Interviewer: What chemical problem does this site pose for an antibody?

Designer: The target, an ABM domain-containing protein, offers a mostly helical surface that mixes hydrophobic, polar and charged side chains. A binder has to cover the greasy parts without stranding polar groups away from water. All structures and binding effects here are computed, and none is measured.

Interviewer: The target sequence is: MTLKQPVTHLAFIRASSGRSAELGARLRDLLEPSLRTPGCLSFTVQRSQADADLWLLSGSWQDQQAMSGYFASPTLEVFGELVQAQVVSSLDLHTFD

The starting antibody Fv, numbered sequentially along each chain, is: VH: QVQLQESGPGLVKPSETLSLTCTVSGFPDIFDSYHWVRQAPGKGLEWLGVIPLRDLTHYNTPFTSRLTISVDTSKNQFSLKLSSVTAADTAVYYCARIEDNLRQHWGQGTLVTVSS VL: EIVLTQSPDFQSVTPKEKVTITCRASQSVSSYLHWYQQKPDQSPKLLIKHASTLVSGIPSRFSGSGSGTDFTLTINSLEAEDAATYYCQQSFFGHRTFGQGTKLEIK

Predicted starting complex, target first:
Amino acid sequence: MTLKQPVTHLAFIRASSGRSAELGARLRDLLEPSLRTPGCLSFTVQRSQADADLWLLSGSWQDQQAMSGYFASPTLEVFGELVQAQVVSSLDLHTFD
Amino acid sequence: QVQLQESGPGLVKPSETLSLTCTVSGFPDIFDSYHWVRQAPGKGLEWLGVIPLRDLTHYNTPFTSRLTISVDTSKNQFSLKLSSVTAADTAVYYCARIEDNLRQHWGQGTLVTVSS
Amino acid sequence: EIVLTQSPDFQSVTPKEKVTITCRASQSVSSYLHWYQQKPDQSPKLLIKHASTLVSGIPSRFSGSGSGTDFTLTINSLEAEDAATYYCQQSFFGHRTFGQGTKLEIK
Repeated sequence: MTLKQPVTHLAFIRASSGRSAELGARLRDLLEPSLRTPGCLSFTVQRSQADADLWLLSGSWQDQQAMSGYFASPTLEVFGELVQAQVVSSLDLHTFD
Repeated sequence: QVQLQESGPGLVKPSETLSLTCTVSGFPDIFDSYHWVRQAPGKGLEWLGVIPLRDLTHYNTPFTSRLTISVDTSKNQFSLKLSSVTAADTAVYYCARIEDNLRQHWGQGTLVTVSS
Repeated sequence: EIVLTQSPDFQSVTPKEKVTITCRASQSVSSYLHWYQQKPDQSPKLLIKHASTLVSGIPSRFSGSGSGTDFTLTINSLEAEDAATYYCQQSFFGHRTFGQGTKLEIK
């Protein structure tokens, strides 16, 4: 018997100098694909009110397998492209159960 | 220029743990994902799991209770441990970097035989 | 779990002929479907990514098509070096799944 234990992630993503609007547009493009991912309960993209270069992606998932599957999915390939193009300067990921 | 090389014992006894290491030339990025894939003799490819970020492993469902994938960034190595092996786990094991937006890199593969 | 079913399992083909291999997914994988070639004692080699994008260095006689659940790999004018096993692979759902493989032989 496997209990479903909802889990969440918070990803703090910092734009490189001058690239925050570009980062924001690309992060918002992740909303629909992320919400359609199996096991996604909620997903949001927000910008820090105090720091225009800081963005927060938050997701809630039906269980650990759904969340880890999301991070392994190609939905995030555009994010790898943003890192290579130096649009993103840092990532700080936290997970909660 | 990423290069991958599998290493580890070629023979493992039933019920023991199969343990392999993949050595990566270069330095992993936080967005580099490294996979384990295996192929039993005469059979198809079977994906085992991936480590897409340092502490977020994702395993193929049949292996979630037996498989551990981990990384040692100080040695540029990632590892596979598969517990409680049987003859069904005899296969060539590949480590690979198979992200869609990057050039793929596969190790040459290492045969592990599970036999008494 | 996403199951990929290839057809045929095996085909013996005359050089210069057109070969078509299909892959059907049990659920939509959008265009996140890729094709590999594997020769004996070698690692798999990516041919086509994202259903239809030819990988750099792969001969133009290889092409791919499809989206959703039904995908096709085509080899126009088969050459002797194309004798190999071909796999489709999906990457849409976080798991990777391979088809069971299609072995091509040259007559």

What does the first trial, light-chain F93W, do?

Designer: F93 lies in CDR-L3, but the starting design has no reliably modelled position on the target, so its contacts are unknown. Tryptophan is predicted to be tolerated, with no real gain. The larger ring leaves the placement unresolved, and the start remains the running best.

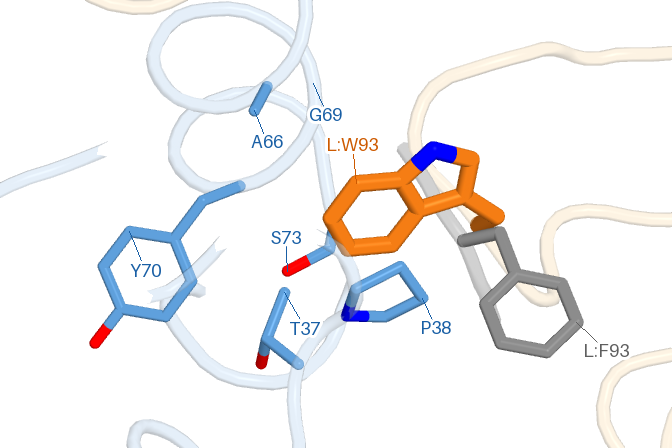
Light-chain F93W, with the old side chain in gray, the new one in orange, and target residues including P38, G69, Y70 and S73 in blue. Each close-up shows one of several predicted models, with close polar atoms joined by dashes; only those that persist from model to model count as bonds in the text.

Interviewer: What about its neighbour, with light-chain G94D?

Designer: This puts an acid in place of a glycine whose partners are undefined. The replacement is expected to hurt. The complex stays uncertain, so I can only suggest that the loop needs glycine's small size or backbone freedom.

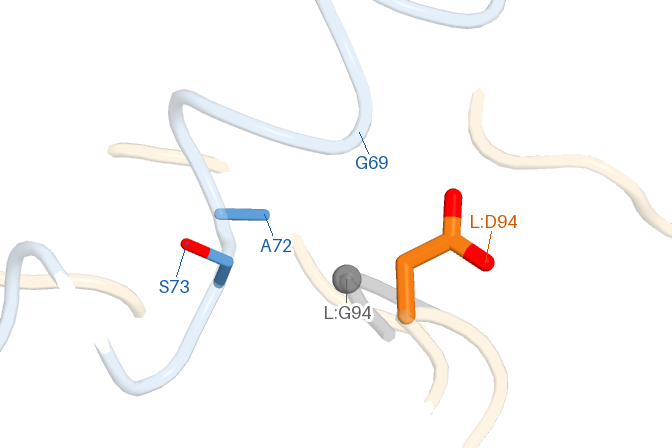
Light-chain G94D with target G69, A72 and S73.

Interviewer: How does heavy-chain H58I fare?

Designer: H58 belongs to CDR-H2 and has no dependable contacts in the starting model. The isoleucine variant is predicted to bind more weakly. A branched hydrocarbon may be a poor substitute for a flat, polar ring, though there is no trustworthy geometry to show why.

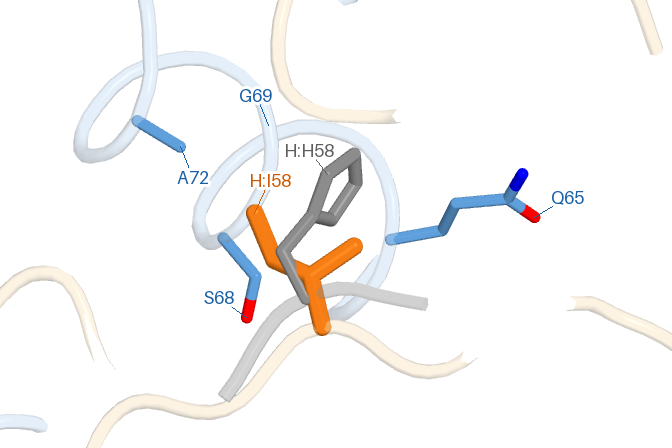
Heavy-chain H58I with target Q65, S68, G69 and A72.

Interviewer: And heavy-chain L56N, in the same loop?

Designer: What the leucine touches is also unclear at this point. Asparagine is predicted to be damaging. The variant has no settled placement, but the two side chains are similar in size, so lost hydrophobic character is a plausible cause.

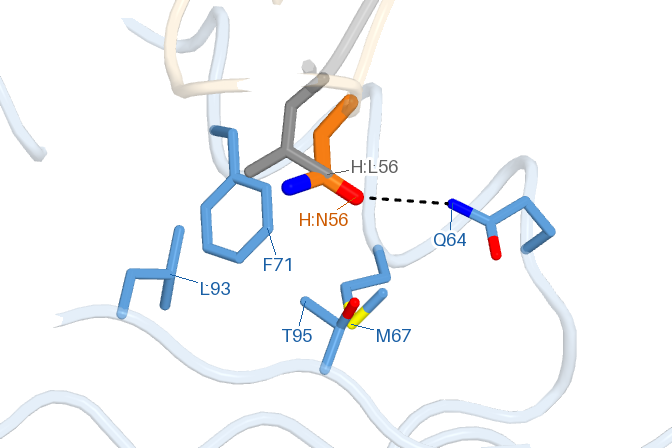
Heavy-chain L56N with target Q64, M67, F71, L93 and T95.

Interviewer: What happens with light-chain H95R?

Designer: A CDR-L3 histidine with no assignable partners becomes a long, positively charged residue. This is expected to hurt. The docking remains ambiguous, and no contacts explain the result.

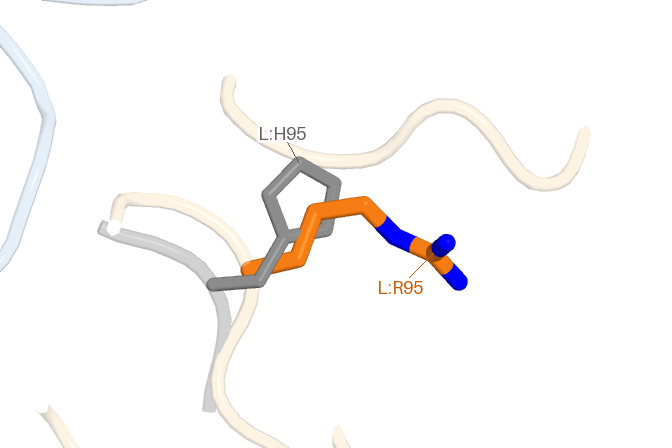
Light-chain H95R, with the old binder laid onto the new pose.

Interviewer: What does heavy-chain H58N show?

Designer: It exchanges that CDR-H2 histidine, still without defined contacts, for a small amide. Weaker binding is predicted, again with no firm arrangement on the target. Asparagine can donate and accept hydrogen bonds, so that ability alone seems insufficient here.

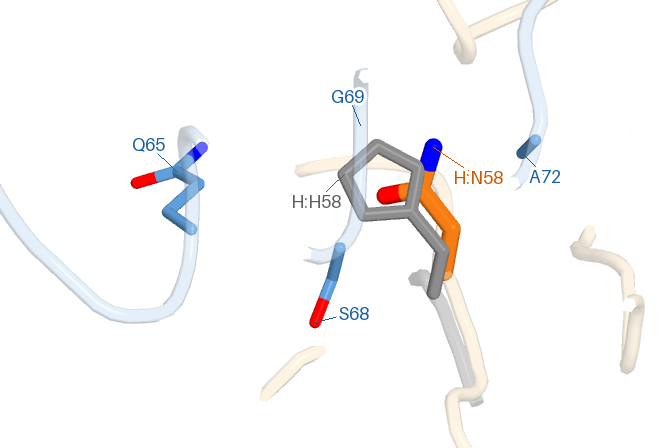
Heavy-chain H58N with target Q65, S68, G69 and A72.

Interviewer: How about light-chain R96K?

Designer: The starting model cannot say what this CDR-L3 arginine meets. Lysine is predicted to be damaging, and its partners are equally uncertain. Since the positive charge is kept, the difference may lie in arginine's reach or its flat group of hydrogen-bond donors.

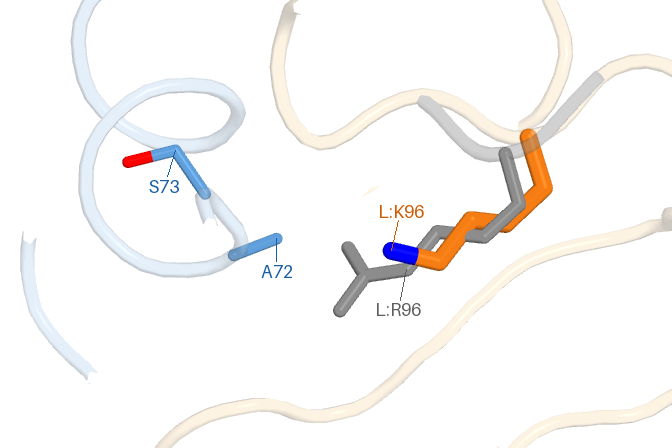
Light-chain R96K with target A72 and S73.

Interviewer: What comes of light-chain F93S?

Designer: It removes the phenylalanine ring, whose contacts are unresolved. Predicted binding is about unchanged, so the start is still the running best. This variant can be placed on the target, with the serine just grazing target G69 and S73. As both tryptophan and serine are tolerated, this side chain probably contributes little.

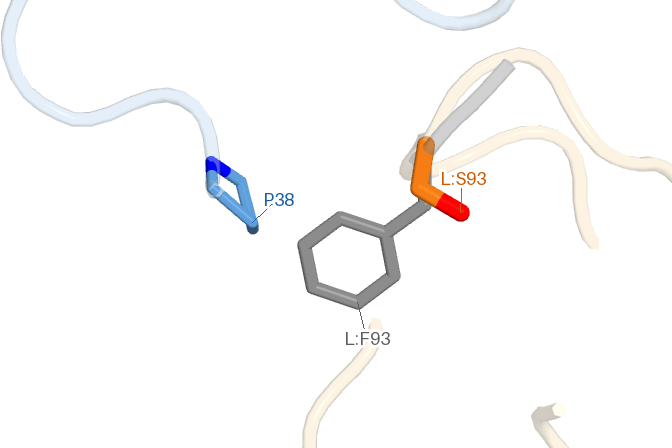
Light-chain F93S with target P38.

Interviewer: And light-chain S91M?

Designer: S91 is a small polar residue in CDR-L3, with no established partner in the start. Methionine is predicted to be advantageous, and this variant becomes the running best. The new side chain rests against target P74. A flexible, nonpolar chain suits proline's hydrocarbon ring, and that contact may help anchor the light chain.

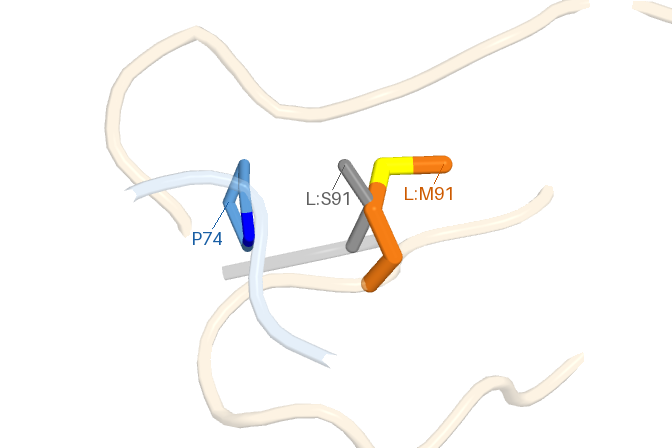
Light-chain S91M with target P74.

Interviewer: With that methionine carried forward, what does light-chain G94K do?

Designer: In the running best, the glycine lightly brushes target G69, A72 and S73. Lysine is expected to hurt badly, and the model no longer finds a convincing placement. The loop probably passes too close to the target helix to fit a long side chain. Aspartate is also unfavorable, which points to size or backbone shape more than the sign of the charge.

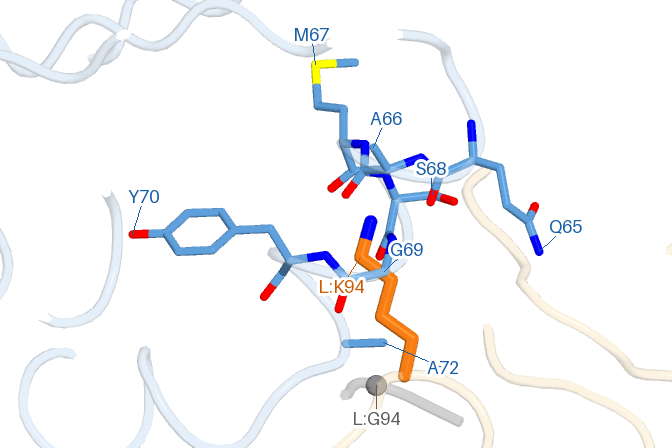
Light-chain G94K laid onto the earlier design's pose, with target residues including S68, G69, Y70 and A72.

Interviewer: What is the prediction for heavy-chain H58K?

Designer: The histidine now has defined contacts. It lies against target Q65, S68, G69 and A72, and hydrogen bonds to S68 and the backbone of G69. With lysine, the design is predicted to bind far more weakly, and its position becomes uncertain. My inference is that these mostly small target residues form a shallow shelf, which a ring covers better than lysine, isoleucine or asparagine can.

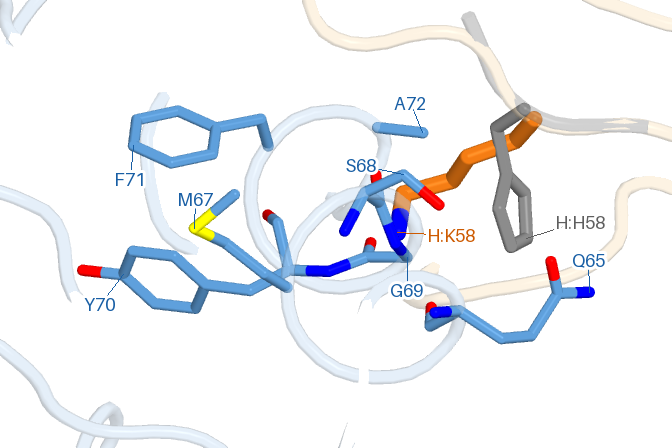
Heavy-chain H58K laid onto the earlier design's pose, with target residues including Q65, S68, G69 and A72.

Interviewer: How does heavy-chain L56T compare with the running best?

Designer: There the leucine leans on target F71. Threonine is predicted to be severely damaging, leaving no dependable picture of the complex. Like asparagine, it is more polar than leucine, and it is shorter too. Both results suggest that the target's phenyl ring needs a hydrophobic partner with enough reach.

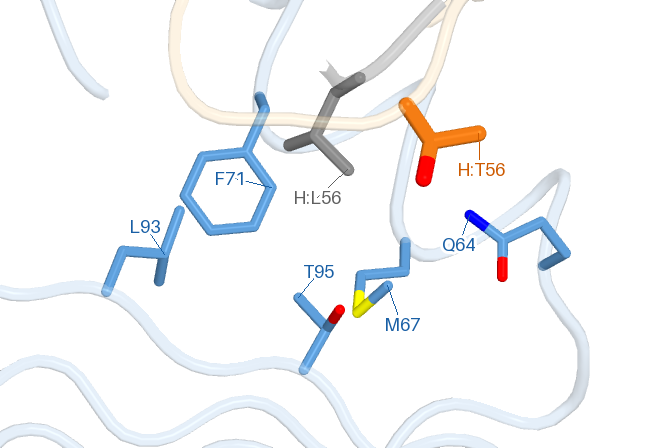
Heavy-chain L56T laid onto the earlier design's pose, with target residues including M67, F71 and L93.

Interviewer: What about heavy-chain D100S?

Designer: This CDR-H3 aspartate sits against target G80. The serine variant is predicted to bind much more tightly and becomes the running best. Serine only skims target E77 and G80, so added packing is an unlikely explanation. More probably, the replacement relieves repulsion from the acidic E77, or avoids the cost of pulling a carboxylate partly out of water.

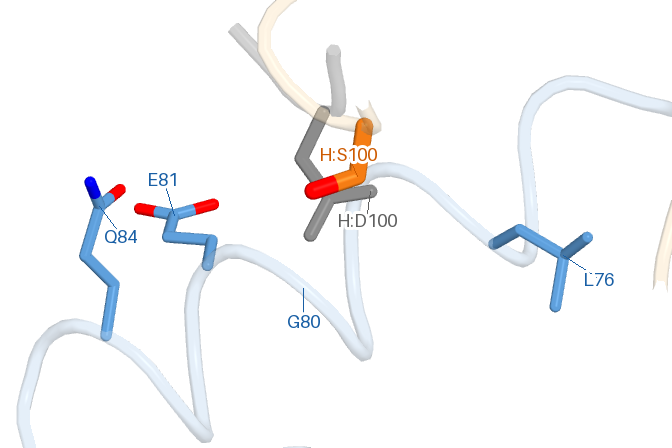
Heavy-chain D100S with target L76, G80, E81 and Q84.

Interviewer: Keeping both replacements, what does heavy-chain P52L do?

Designer: The proline, in CDR-H2, contacts target F71 and A72. Leucine is expected to help, and it joins the running best. It touches the same target residues, while new contacts appear elsewhere. Heavy-chain L53 meets target L76, heavy-chain L56 reaches target S68, and the backbone of heavy-chain Y59 hydrogen bonds to target Q65. Releasing proline's backbone constraint may let the whole loop settle closer.

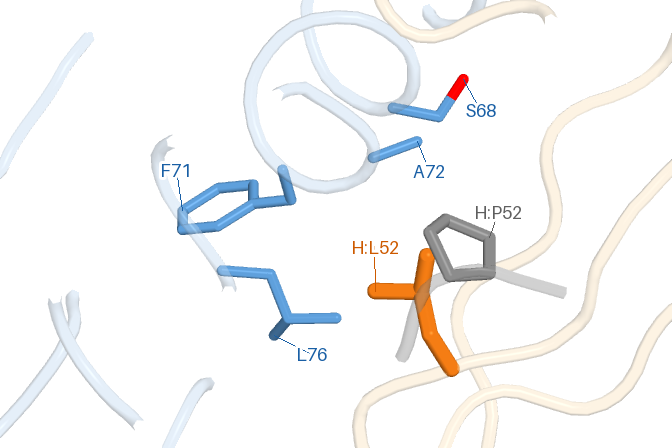
Heavy-chain P52L with target S68, F71, A72 and L76.

Interviewer: And heavy-chain H58Y on that background?

Designer: The histidine still covers target Q65, S68, G69 and A72, with its hydrogen bonds to S68 and the G69 backbone. Tyrosine is predicted to be tolerated, leaving the running best unchanged. It covers the same residues without those hydrogen bonds, and heavy-chain L56 loses touch with target S68. Among the replacements at this position, only the aromatic one holds level, which suggests that a flat ring matters more than those particular bonds.

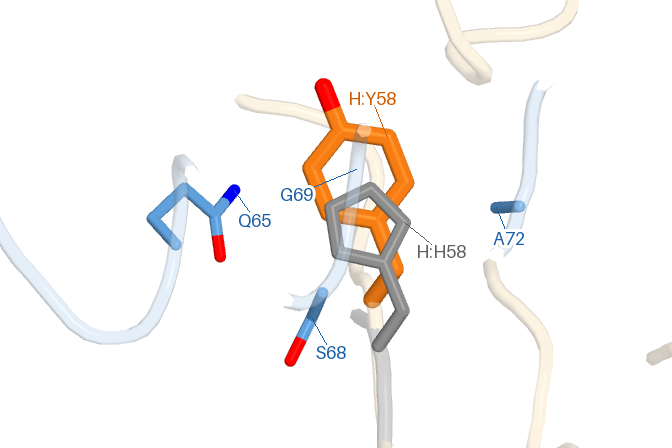
Heavy-chain H58Y with target Q65, S68, G69 and A72.

Interviewer: What happens with light-chain G94S?

Designer: The glycine again makes only glancing contact with target G69, A72 and S73. Serine is predicted to be highly damaging and is not kept. It presses against target G69, while light-chain M91 loses its contact with target P74. Even a small side chain seems to displace the loop, consistent with the aspartate and lysine results. A residue can matter greatly while touching very little.

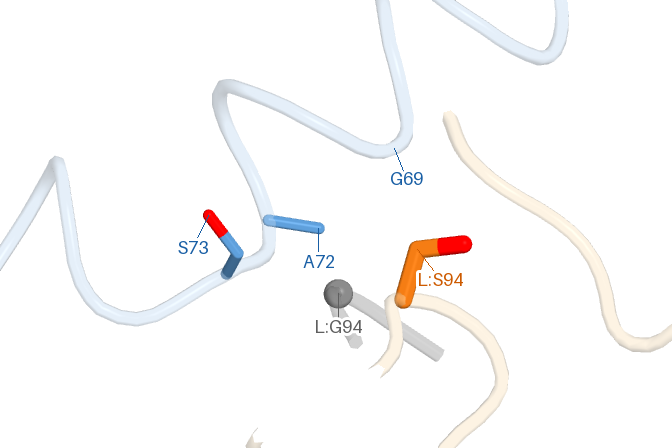
Light-chain G94S with target G69, A72 and S73.

Interviewer: Which design ranks best overall?

Designer: The one combining light-chain S91M with heavy-chain P52L/D100S. It is predicted to bind far more tightly than the start, and its interface is modelled with confidence.

Its sequence is: VH: QVQLQESGPGLVKPSETLSLTCTVSGFPDIFDSYHWVRQAPGKGLEWLGVILLRDLTHYNTPFTSRLTISVDTSKNQFSLKLSSVTAADTAVYYCARIESNLRQHWGQGTLVTVSS VL: EIVLTQSPDFQSVTPKEKVTITCRASQSVSSYLHWYQQKPDQSPKLLIKHASTLVSGIPSRFSGSGSGTDFTLTINSLEAEDAATYYCQQMFFGHRTFGQGTKLEIK

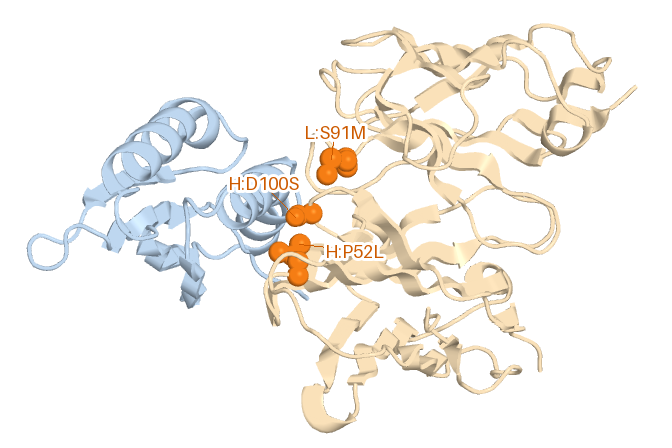
The whole final complex, with the target in pale blue, the binder in pale orange, and side chains that differ from the start as orange spheres.

Interviewer: So what does this target want from a binder?

Designer: The predictions favor hydrophobic coverage from the heavy chain. Heavy-chain L52, L53 and L56 gather around target F71, while heavy-chain F31, in CDR-H1, covers target L76, F79, G80, V83 and L91. Heavy-chain position 58 favors a ring, histidine or tyrosine, over target G69 and A72. On either side, the backbones of heavy-chain T57 and Y59 hydrogen bond to target S68 and Q65, respectively.

Light-chain M91 and Y32 supply nonpolar surface against target P74. Light-chain H50 hydrogen bonds to target E77, and light-chain R96 to the backbone of target A72, a bond lysine may reproduce poorly. The roles of heavy-chain F31, L53, T57 and Y59 and light-chain Y32 and H50 rest on modelled contacts alone, since no trial varies them.

The predictions also favor a small, neutral serine over aspartate at heavy-chain 100, and keeping light-chain G94, H95 and R96, while light-chain 93 accepts large or small residues. Above all, they argue against any side chain at light-chain 94, polar replacements at heavy-chain 56, and giving up the ring at heavy-chain 58.